The binder covered a broad surface on alpha-galactosidase A from Sordariomycetes: an acidic strand near the N-terminus, a helical patch with hydrophobic side chains, and a region rich in tryptophan and arginine. All structures and binding outcomes described here were computed rather than measured.

Target sequence, possibly one domain of the protein: MDLEILNQEIDDDEAAYRVRVVRRVHYLTISRKPTAVLDIDTLCRPYLLIPKLPPFPDGNWTKMRISQAANGETEHVLSWDPLDGIHSLWHPRQVDVLSLKRTADHKARVKEVQFDGRILLSKVAIFEWWIPRLQRETEFYERISKDHCLGSGSVAPTFLGHIMEQERCVGFLLEKIDGRHPLLDDHPACEAALRKLHCIGWVHGDVNICNFLVHQSTGHVKLIDFEYAEPFEETKAQLELQKLKDEFSQMTER

Starting minibinder, 66 residues: RRKRRWDIWREGDDLVLVPVDDDNGDRLVYPLPDDADGRDVDNWAVLDDNVLLFDADGEEVLTIRL

A model of the two together, with the target as the first chain:
């Protein structure tokens, strides 16, 4: 069986897998409750798991669930329900997820990839339950791309296209900023960047030092990670400005 | 319905965990041991309040008590 486990997330209730068969991706869930179908050592190790899986039939099914039936025997059920995807396809470039070559990891679901001779960032949901966050961030980039206010493109990385898995959007490509995280002296520049975001009508929603990048050659500051971004609201904007101040105060105490 | 409690990723030499279903939840930061360089954080399990990390060969390399 020509299976490759691309990703896995395992907890007390179930093991979830993103599985490649040649050029098709399927999603597998193996139940651990009320009774575990396979032991945890097998579930965590693809080389032990793969030989124990049922055959993957041909076809456009999306999900397989393996569980223990009422009679105590192992059963599996296929689903053809569409996988959740990002609905905001606003950029003309679309790139197949399996064509991207990973070169480094960054934040959750963020990888450096080589594309067209450049190093870019990819952000991919991996599993359906991460789609709503990337949907929100994709909509954020769409809205700021249409904002004619000065400097909207300067507050965030450039959005470079959508990432597709078969016929659904699962993420996006971003410019990789050649930058570092802030040091104490960067506080005024970071505040200016955050206030610029507020000026164009948004709050970041997740202010911390790791979400600011100081450009190596120019010193300009960009914000990243807009999964929690929402429309501007004065109280929320003031709270995250205070959070930024607190983050820099913690630097002096460390 | 079962939500994932933790969003987990590597950030430089640190492992970062963020509670997914709690807007007020604190992020946790654990230094990775030197021999965990290059580990793929896409391979983990959250079991009985422990996070188990696995290397590319499927061997457990780290356990963190939450």
């Amino acid at each position: 069986m020509d299976l490759e486990i691309l990703n896995q997330e395992i907890d007390d209730d179930e093991a979830a897998y993103r599985v490649r068969v040649v050029r098709r991706v399927h999603y597998l869930t193996i139940s651990r409750k009320p009774t575990a179908v396979l032991d945890i050592d097998t579930l965590c190790r693809p080389y032990l798991l793969i030989p124990k899986l049922p055959p993957f039939p041909d076809g456009n099914w999306t999900k397989m669930r393996i569980s223990q039936a009422a009679n105590g025997e192992t059963e599996h059920v296929l689903s053809w329900d569409p996988l959740d995807g990002i609905h905001s396809l606003w950029h003309p470039r679309q790139v197949d997820v399996l064509s991207l070559k990973r070169t480094a990891d960054h934040k959750a679901r963020v990888k450096e990839v080589q594309f067209d001779g450049r190093i870019l960032l990819s952000k991919v949901a991996i599993f359906e339950w991460w789609i709503p966050r990337l949907q929100r961030e994709t909509e954020f980039y769409e809205r700021i791309s249409k904002d004619h206010c000065l400097g909207s493109g300067s507050v965030a990385p450039t959005f470079l296209g959508h990432i597709m898995e078969q016929e659904r959007c699962v993420g996006f490509l971003l410019e990789k900023i050649d930058g570092r995280h802030p040091l104490l002296d960067d506080h005024p520049a970071c505040e200016a960047a955050l206030r610029k975001l507020h000026c164009i009508g948004w709050v970041h929603g997740d202010v911390n030092i790791c979400n600011f990048l100081v450009h190596q050659s120019t010193g300009h500051v960009k914000l990243i990670d807009f999964e929690y971004a929402e429309p501007f609201e004065e109280t929320k904007a003031q709270l995250e400005l205070q959070k930024l101040k607190d983050e820099f105060s913690q630097m002096t105490e460390r | 319905r079962r939500k994932r409690r933790w969003d987990i990723w590597r950030e430089g030499d640190d492992l970062v965990l963020v509670p997914v279903d709690d807007d007020n939840g604190d992020r946790l930061v654990y230094p990775l041991p030197d021999d965990a360089d290059g580990r793929d954080v896409d391979n983990w399990a959250v079991l009985d309040d422990n996070v188990l990390l696995f290397d590319a060969d499927g061997e457990e390399v780290l356990t963190i008590r939450l």

## Round 1: R2L+D7A+L47M+F54K

Binder D7, on strand 1, formed salt bridges with target R109 and R133 and touched W130. Binder L47 lay against target D11 and I40, and F54 against C44; R2 had no stable partner. Predicted binding under these mutations was severely impaired, and the variant could not be placed reliably. Removing the acid or putting lysine on a hydrophobic patch might explain the loss.

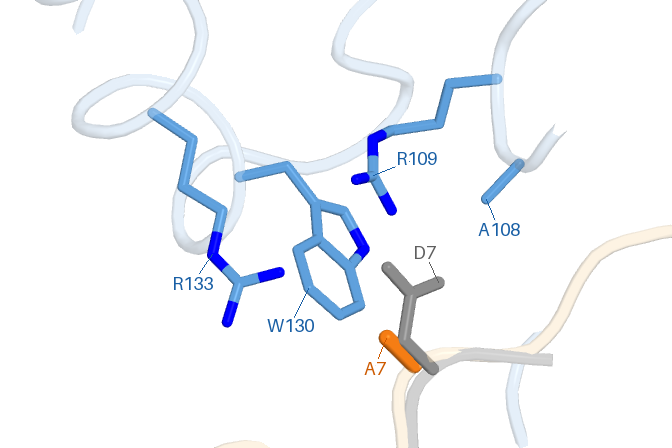
D7A laid onto the starting pose near target R109, W130 and R133, with the old side chain gray, the new one orange and target residues blue. Each close-up shows one of several predicted models, with close polar atoms joined by dashes; a bond that most other predictions lack is treated as absent in the text.

## Round 2: E11Y+F54N

Binder E11, on strand 1, touched target C210, while F54, on strand 5, covered target C44. Modeling suggested that the pair greatly loosened binding versus the start, leaving no dependable pose. This round and the previous one both made position 54 polar, which implicated that change without isolating it.

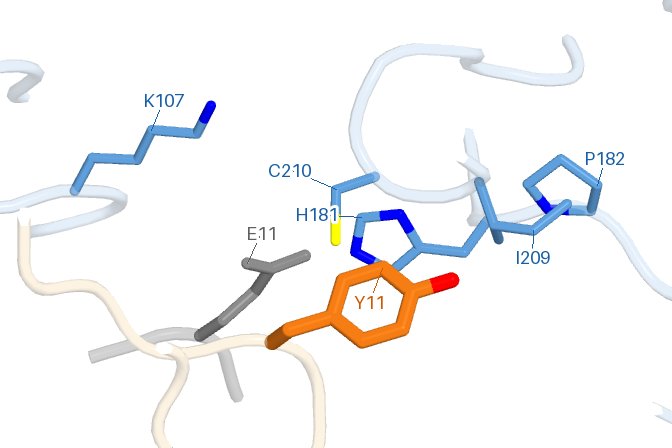
E11Y near target K107, I209 and C210.

## Round 3: E11Q+V16I+D22L+L47H

Binder L47, on strand 4, contacted target D11 and I40, and E11 met C210; binder V16 and D22 had no lasting contacts. Predicted affinity improved over the start, and this variant became the current lead.

H47 stayed against target I40 and added a hydrogen bond to R32, probably suiting a site that is part hydrophobic and part polar. Q11 still met target C210, while I16 and L22 found no stable partners. Elsewhere, binder K3 gained a salt bridge to target D13, R5 reached W130, and V46 reached D11. No single mutation could be credited.

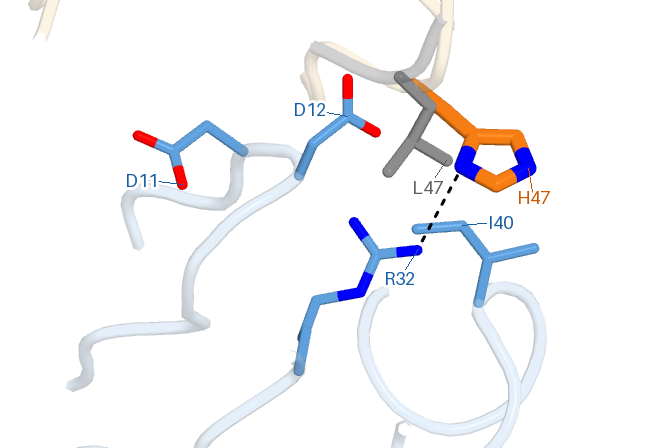
L47H among target D11, D12, R32 and I40.

## Round 4: D23A+E60L

Both acids lay in binder loops, where D23 had no steady partner and E60 only grazed target R45. Predicted binding was impaired relative to the current lead. A23 and L60 behaved like the residues they replaced, so the contacts did not explain the loss.

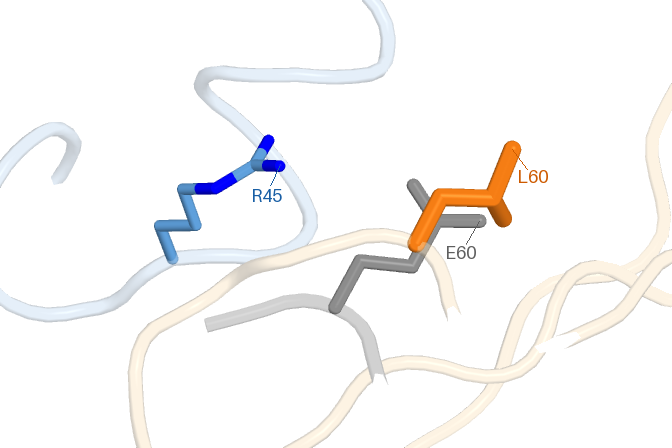
E60L beside target R45.

## Round 5: R5M+D23I+D48N+D57F

Among these binder loop residues, R5 formed a salt bridge with target E14 and lay against W129 and W130. D48 made a backbone hydrogen bond to target D12 despite their like charges, D57 brushed target Y47, and D23 had no stable contact. The modeled complex suggested looser binding than in the current lead.

M5 kept the tryptophan contacts but could not pair with target E14, and salt bridges from binder K3 to target D13 and from R27 to D206 also vanished. N48 kept the hydrogen bond, while I23 and F57 added nothing evident. The lost ion pairs probably outweighed any relief from repulsion.

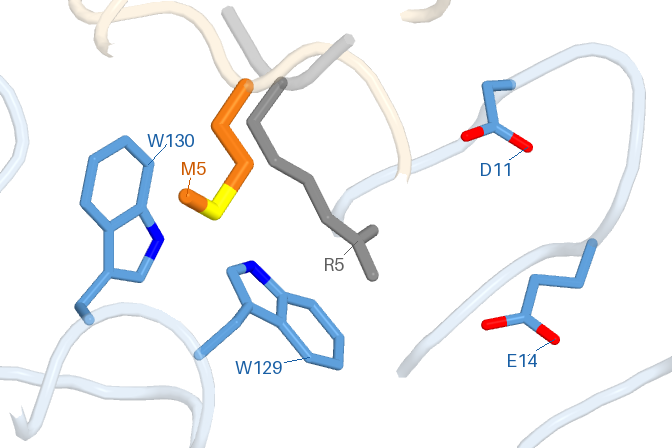
R5M near target E14, W129 and W130.

## Round 6: H47D+E60I

Binder H47 hydrogen-bonded to target R32 and touched I40, while E60 skimmed target R45. Predicted affinity diminished versus the current lead. D47 kept the I40 contact and formed a salt bridge with R32, but sat near target D12; I60 lost its faint contact. Repulsion from the acidic strand may have cost more than the new bridge returned.

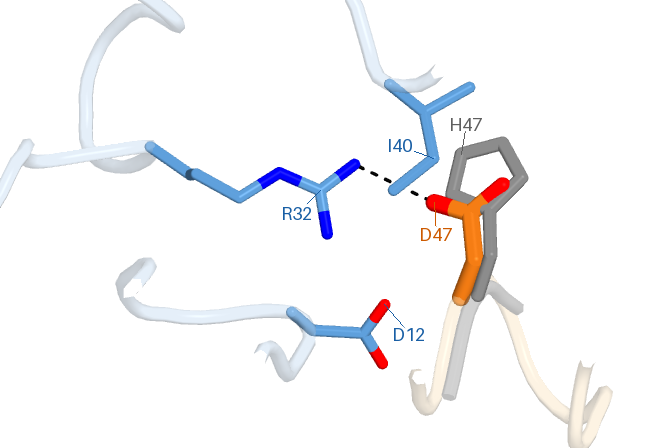
H47D among target D12, R32 and I40.

## Round 7: K3Q+G58Y

In the binder's loops, K3 formed salt bridges with target D11 and D13, and G58 made a backbone hydrogen bond to target R45. Predicted binding improved, and both mutations joined the current lead.

Y58 retained the hydrogen bond and rested against target P46, whose ring is a good partner for an aromatic side chain. Q3 only brushed target D13, but binder R2 now paired with target D11 and E14. The added packing and replacement salt bridges could both have contributed.

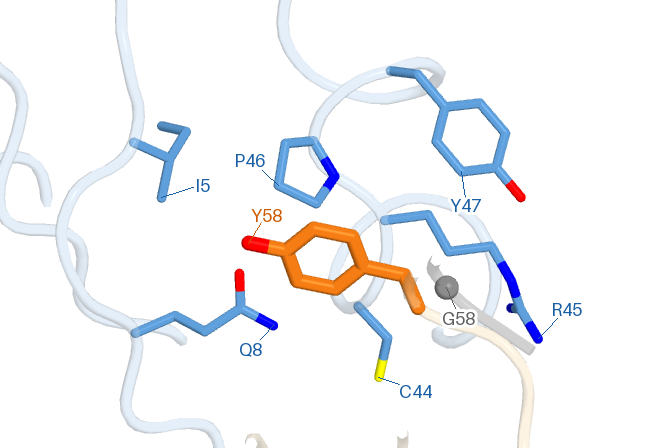
G58Y near target C44, R45, P46 and Y47.

## Round 8: D7E+D57R

Binder D7 paired with target R109 and R133, while D57 lightly touched target Y47. The modeled complex suggested tighter binding than in the current lead, which this variant replaced.

E7 kept the R109 bridge, gave up the one to R133 and lay against target W130. Binder P19 gained a backbone hydrogen bond to target R133, V20 reached W129, and R5 paired with E14. R57 still only grazed target Y47. Glutamate's extra methylene may have let this region settle better, although the charge reversal at 57 could also have mattered.

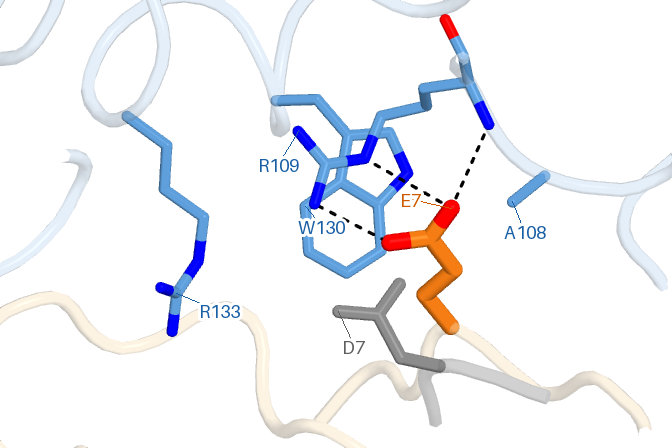
D7E among target R109, W130 and R133.

## Round 9: L17A+V20I

Binder V20, in a loop, contacted target W129 and W130 and made a backbone hydrogen bond to R133. L17, on binder strand 2, had no steady target contact. Predicted affinity was roughly retained, and the current lead stayed unchanged. I20 kept both tryptophan contacts without the hydrogen bond, suggesting room for a slightly larger hydrophobic residue.

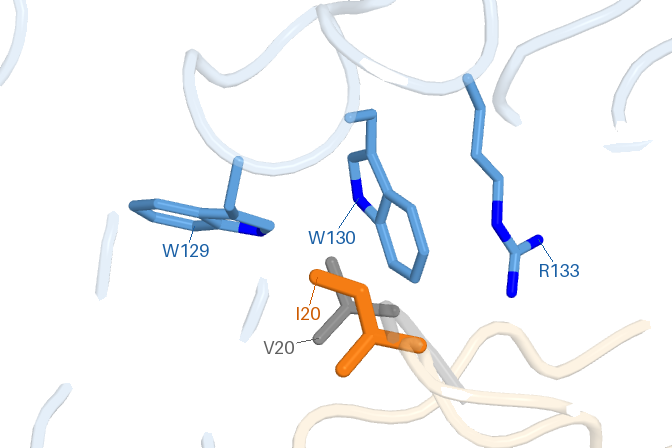
V20I beside target W129, W130 and R133.

## Round 10: R27K+F54L

Binder loop residue R27 formed a salt bridge with target D206, and F54 covered target C44. Binding under these conservative mutations was predicted to be impaired. Both contacts survived, while binder V46 gained a backbone hydrogen bond to target R32 and binder D49 approached the like-charged target D12. That repulsion, leucine's smaller surface or lysine's different geometry might have been responsible.

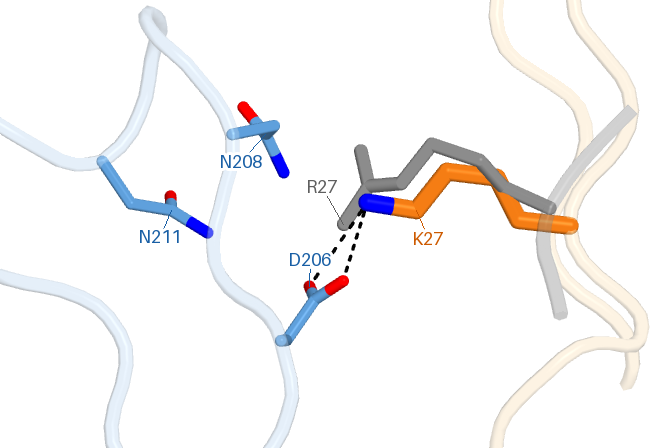
R27K near target D206, N208 and N211.

## Round 11: W6Y+V20I+F54L+Y58G

Binder W6, on strand 1, grazed target W130, and V20 engaged W129, W130 and R133. Binder F54 and Y58 covered target C44, R45 and P46. Modeling suggested that the combination loosened binding versus the current lead.

Y6, I20 and L54 preserved the old contacts, but G58 lost both the R45 hydrogen bond and the P46 packing. Binder E7 also neared the like-charged target E227, and binder L22 lost a contact it had acquired with target R133. These changes probably outweighed new packing elsewhere on target Q8 and Y47.

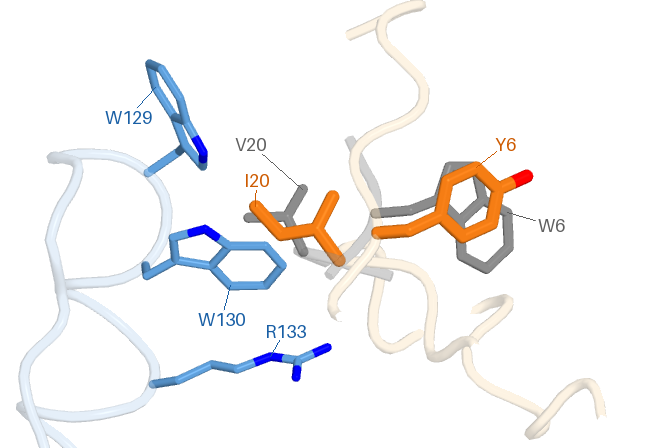
W6Y+V20I near target W129, W130 and R133.

## Round 12: W9Y+D42E

In the current lead, W9 on strand 1 had no stable partner, and D42 on strand 4 sat near target D105. Predicted affinity diminished. Y9 reached target K107, and E42 formed a salt bridge with target R102 while remaining close to D105. These added contacts did not explain the decline.

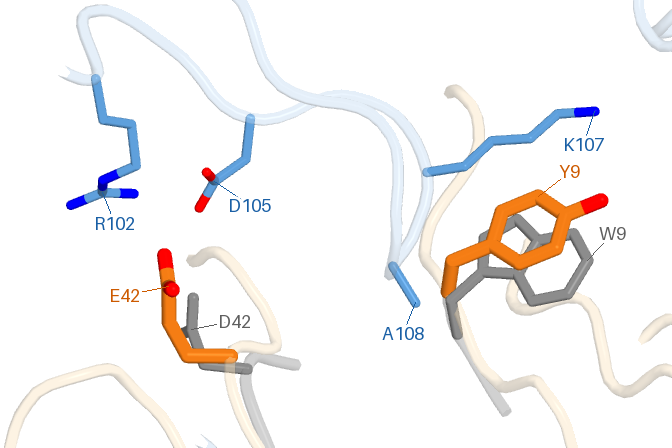
W9Y+D42E near target R102, D105 and K107.

## Round 13: F54L+Y58G

Binder F54 lay against target C44, while Y58 engaged target R45 and P46. Predicted binding was impaired relative to the current lead. L54 kept its contact, but G58 merely skimmed the surface. Binder E59 picked up target R45 and Y47, whereas binder P19 lost target R133 and V20 lost W129. Removing both rings thus lowered predicted binding even without the other mutations of round 11, probably by leaving this patch less well covered.

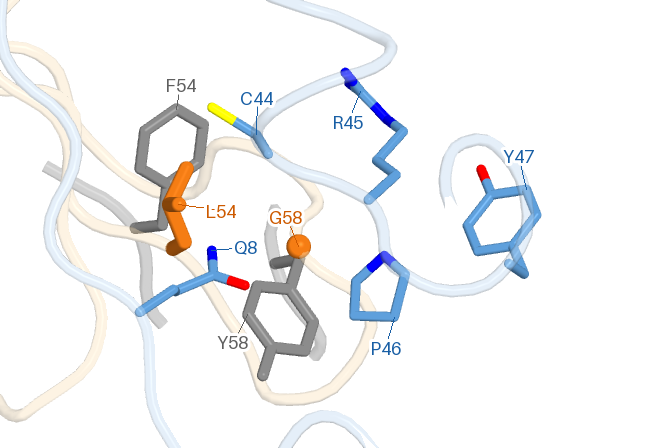
F54L+Y58G near target C44, R45, P46 and Y47.

## Round 14: E7W+V20Q+D21Y+L52K

Binder E7 paired with target R109 and touched W130, and V20 engaged W129, W130 and R133. Binder D21, in a loop, and L52, on strand 5, brushed target R133 and I40 respectively. The modeled complex suggested far looser binding than in the current lead. W7 lay against target W130 and R133 without a salt bridge, and the other new residues made no stable contacts. Losing both the ion pair and the valine's packing was a plausible cause.

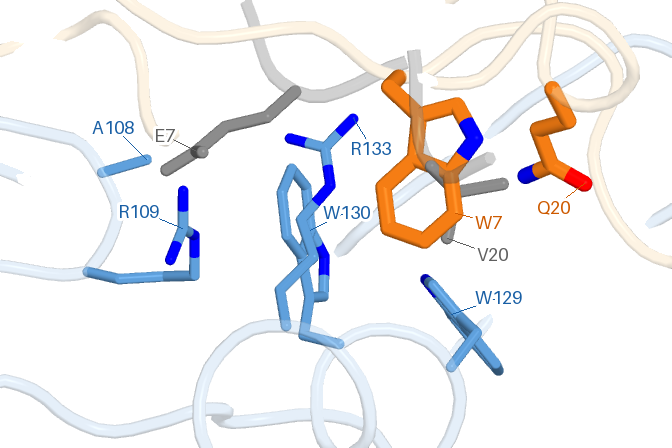
E7W+V20Q among target R109, W129, W130 and R133.

## Round 15: D42E+L62Y

Binder D42 lay near target D105, and L62, on strand 6, had no steady target contact. Predicted affinity diminished versus the current lead. E42 remained near the same acid, Y62 found no partner, and binder E7 gained contact with target A108. The contacts offered no clear cause, although D42E had also accompanied the loss in round 12.

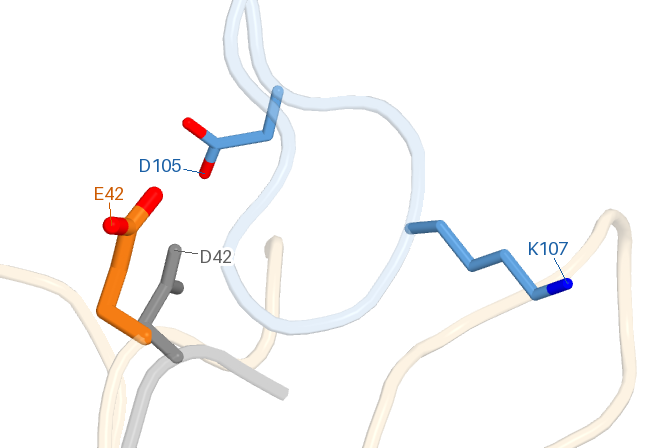
D42E near target D105 and K107.

## What the target wants

The best design was that of round 8, which carried K3Q+D7E+E11Q+V16I+D22L+L47H+D57R+G58Y. It was predicted to bind far better than the start, with a confidently modeled interface.

Final sequence: RRQRRWEIWRQGDDLILVPVDLDNGDRLVYPLPDDADGRDVDNWAVHDDNVLLFDARYEEVLTIRL

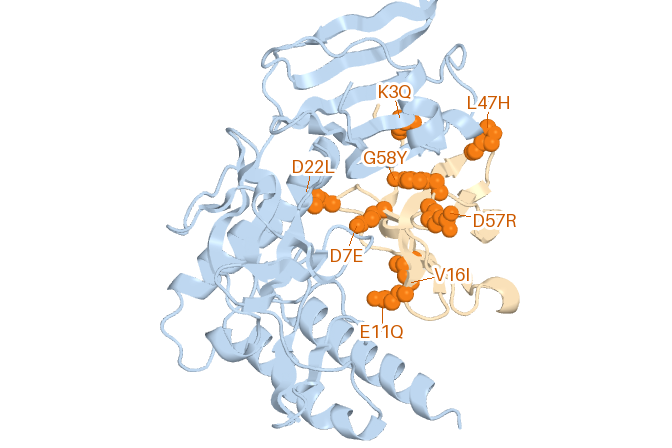
The final complex, with the target pale blue, the binder pale orange and side chains changed from the start as orange spheres.

The predictions favored a binder whose strand 4, from W44 to H47, ran along the target's acidic strand, with V46 pairing backbone to backbone with target I10 and D12. Histidine at binder position 47 served both target R32 and I40, and aromatic rings at 54 and 58 covered target C44 and P46.

Around target W129, W130, P132 and R133, the favored binder placed aliphatic residues at 20 and 22. Complementary charges completed the interface: binder R5 with target E14, E7 with R109, and R27 with D206.

The predictions disfavored variants with a smaller or polar residue at binder position 54, an acid at 47, glutamate at 42, or no charge at 5 or 7. Because every round combined mutations, these preferences remain inferences about individual positions.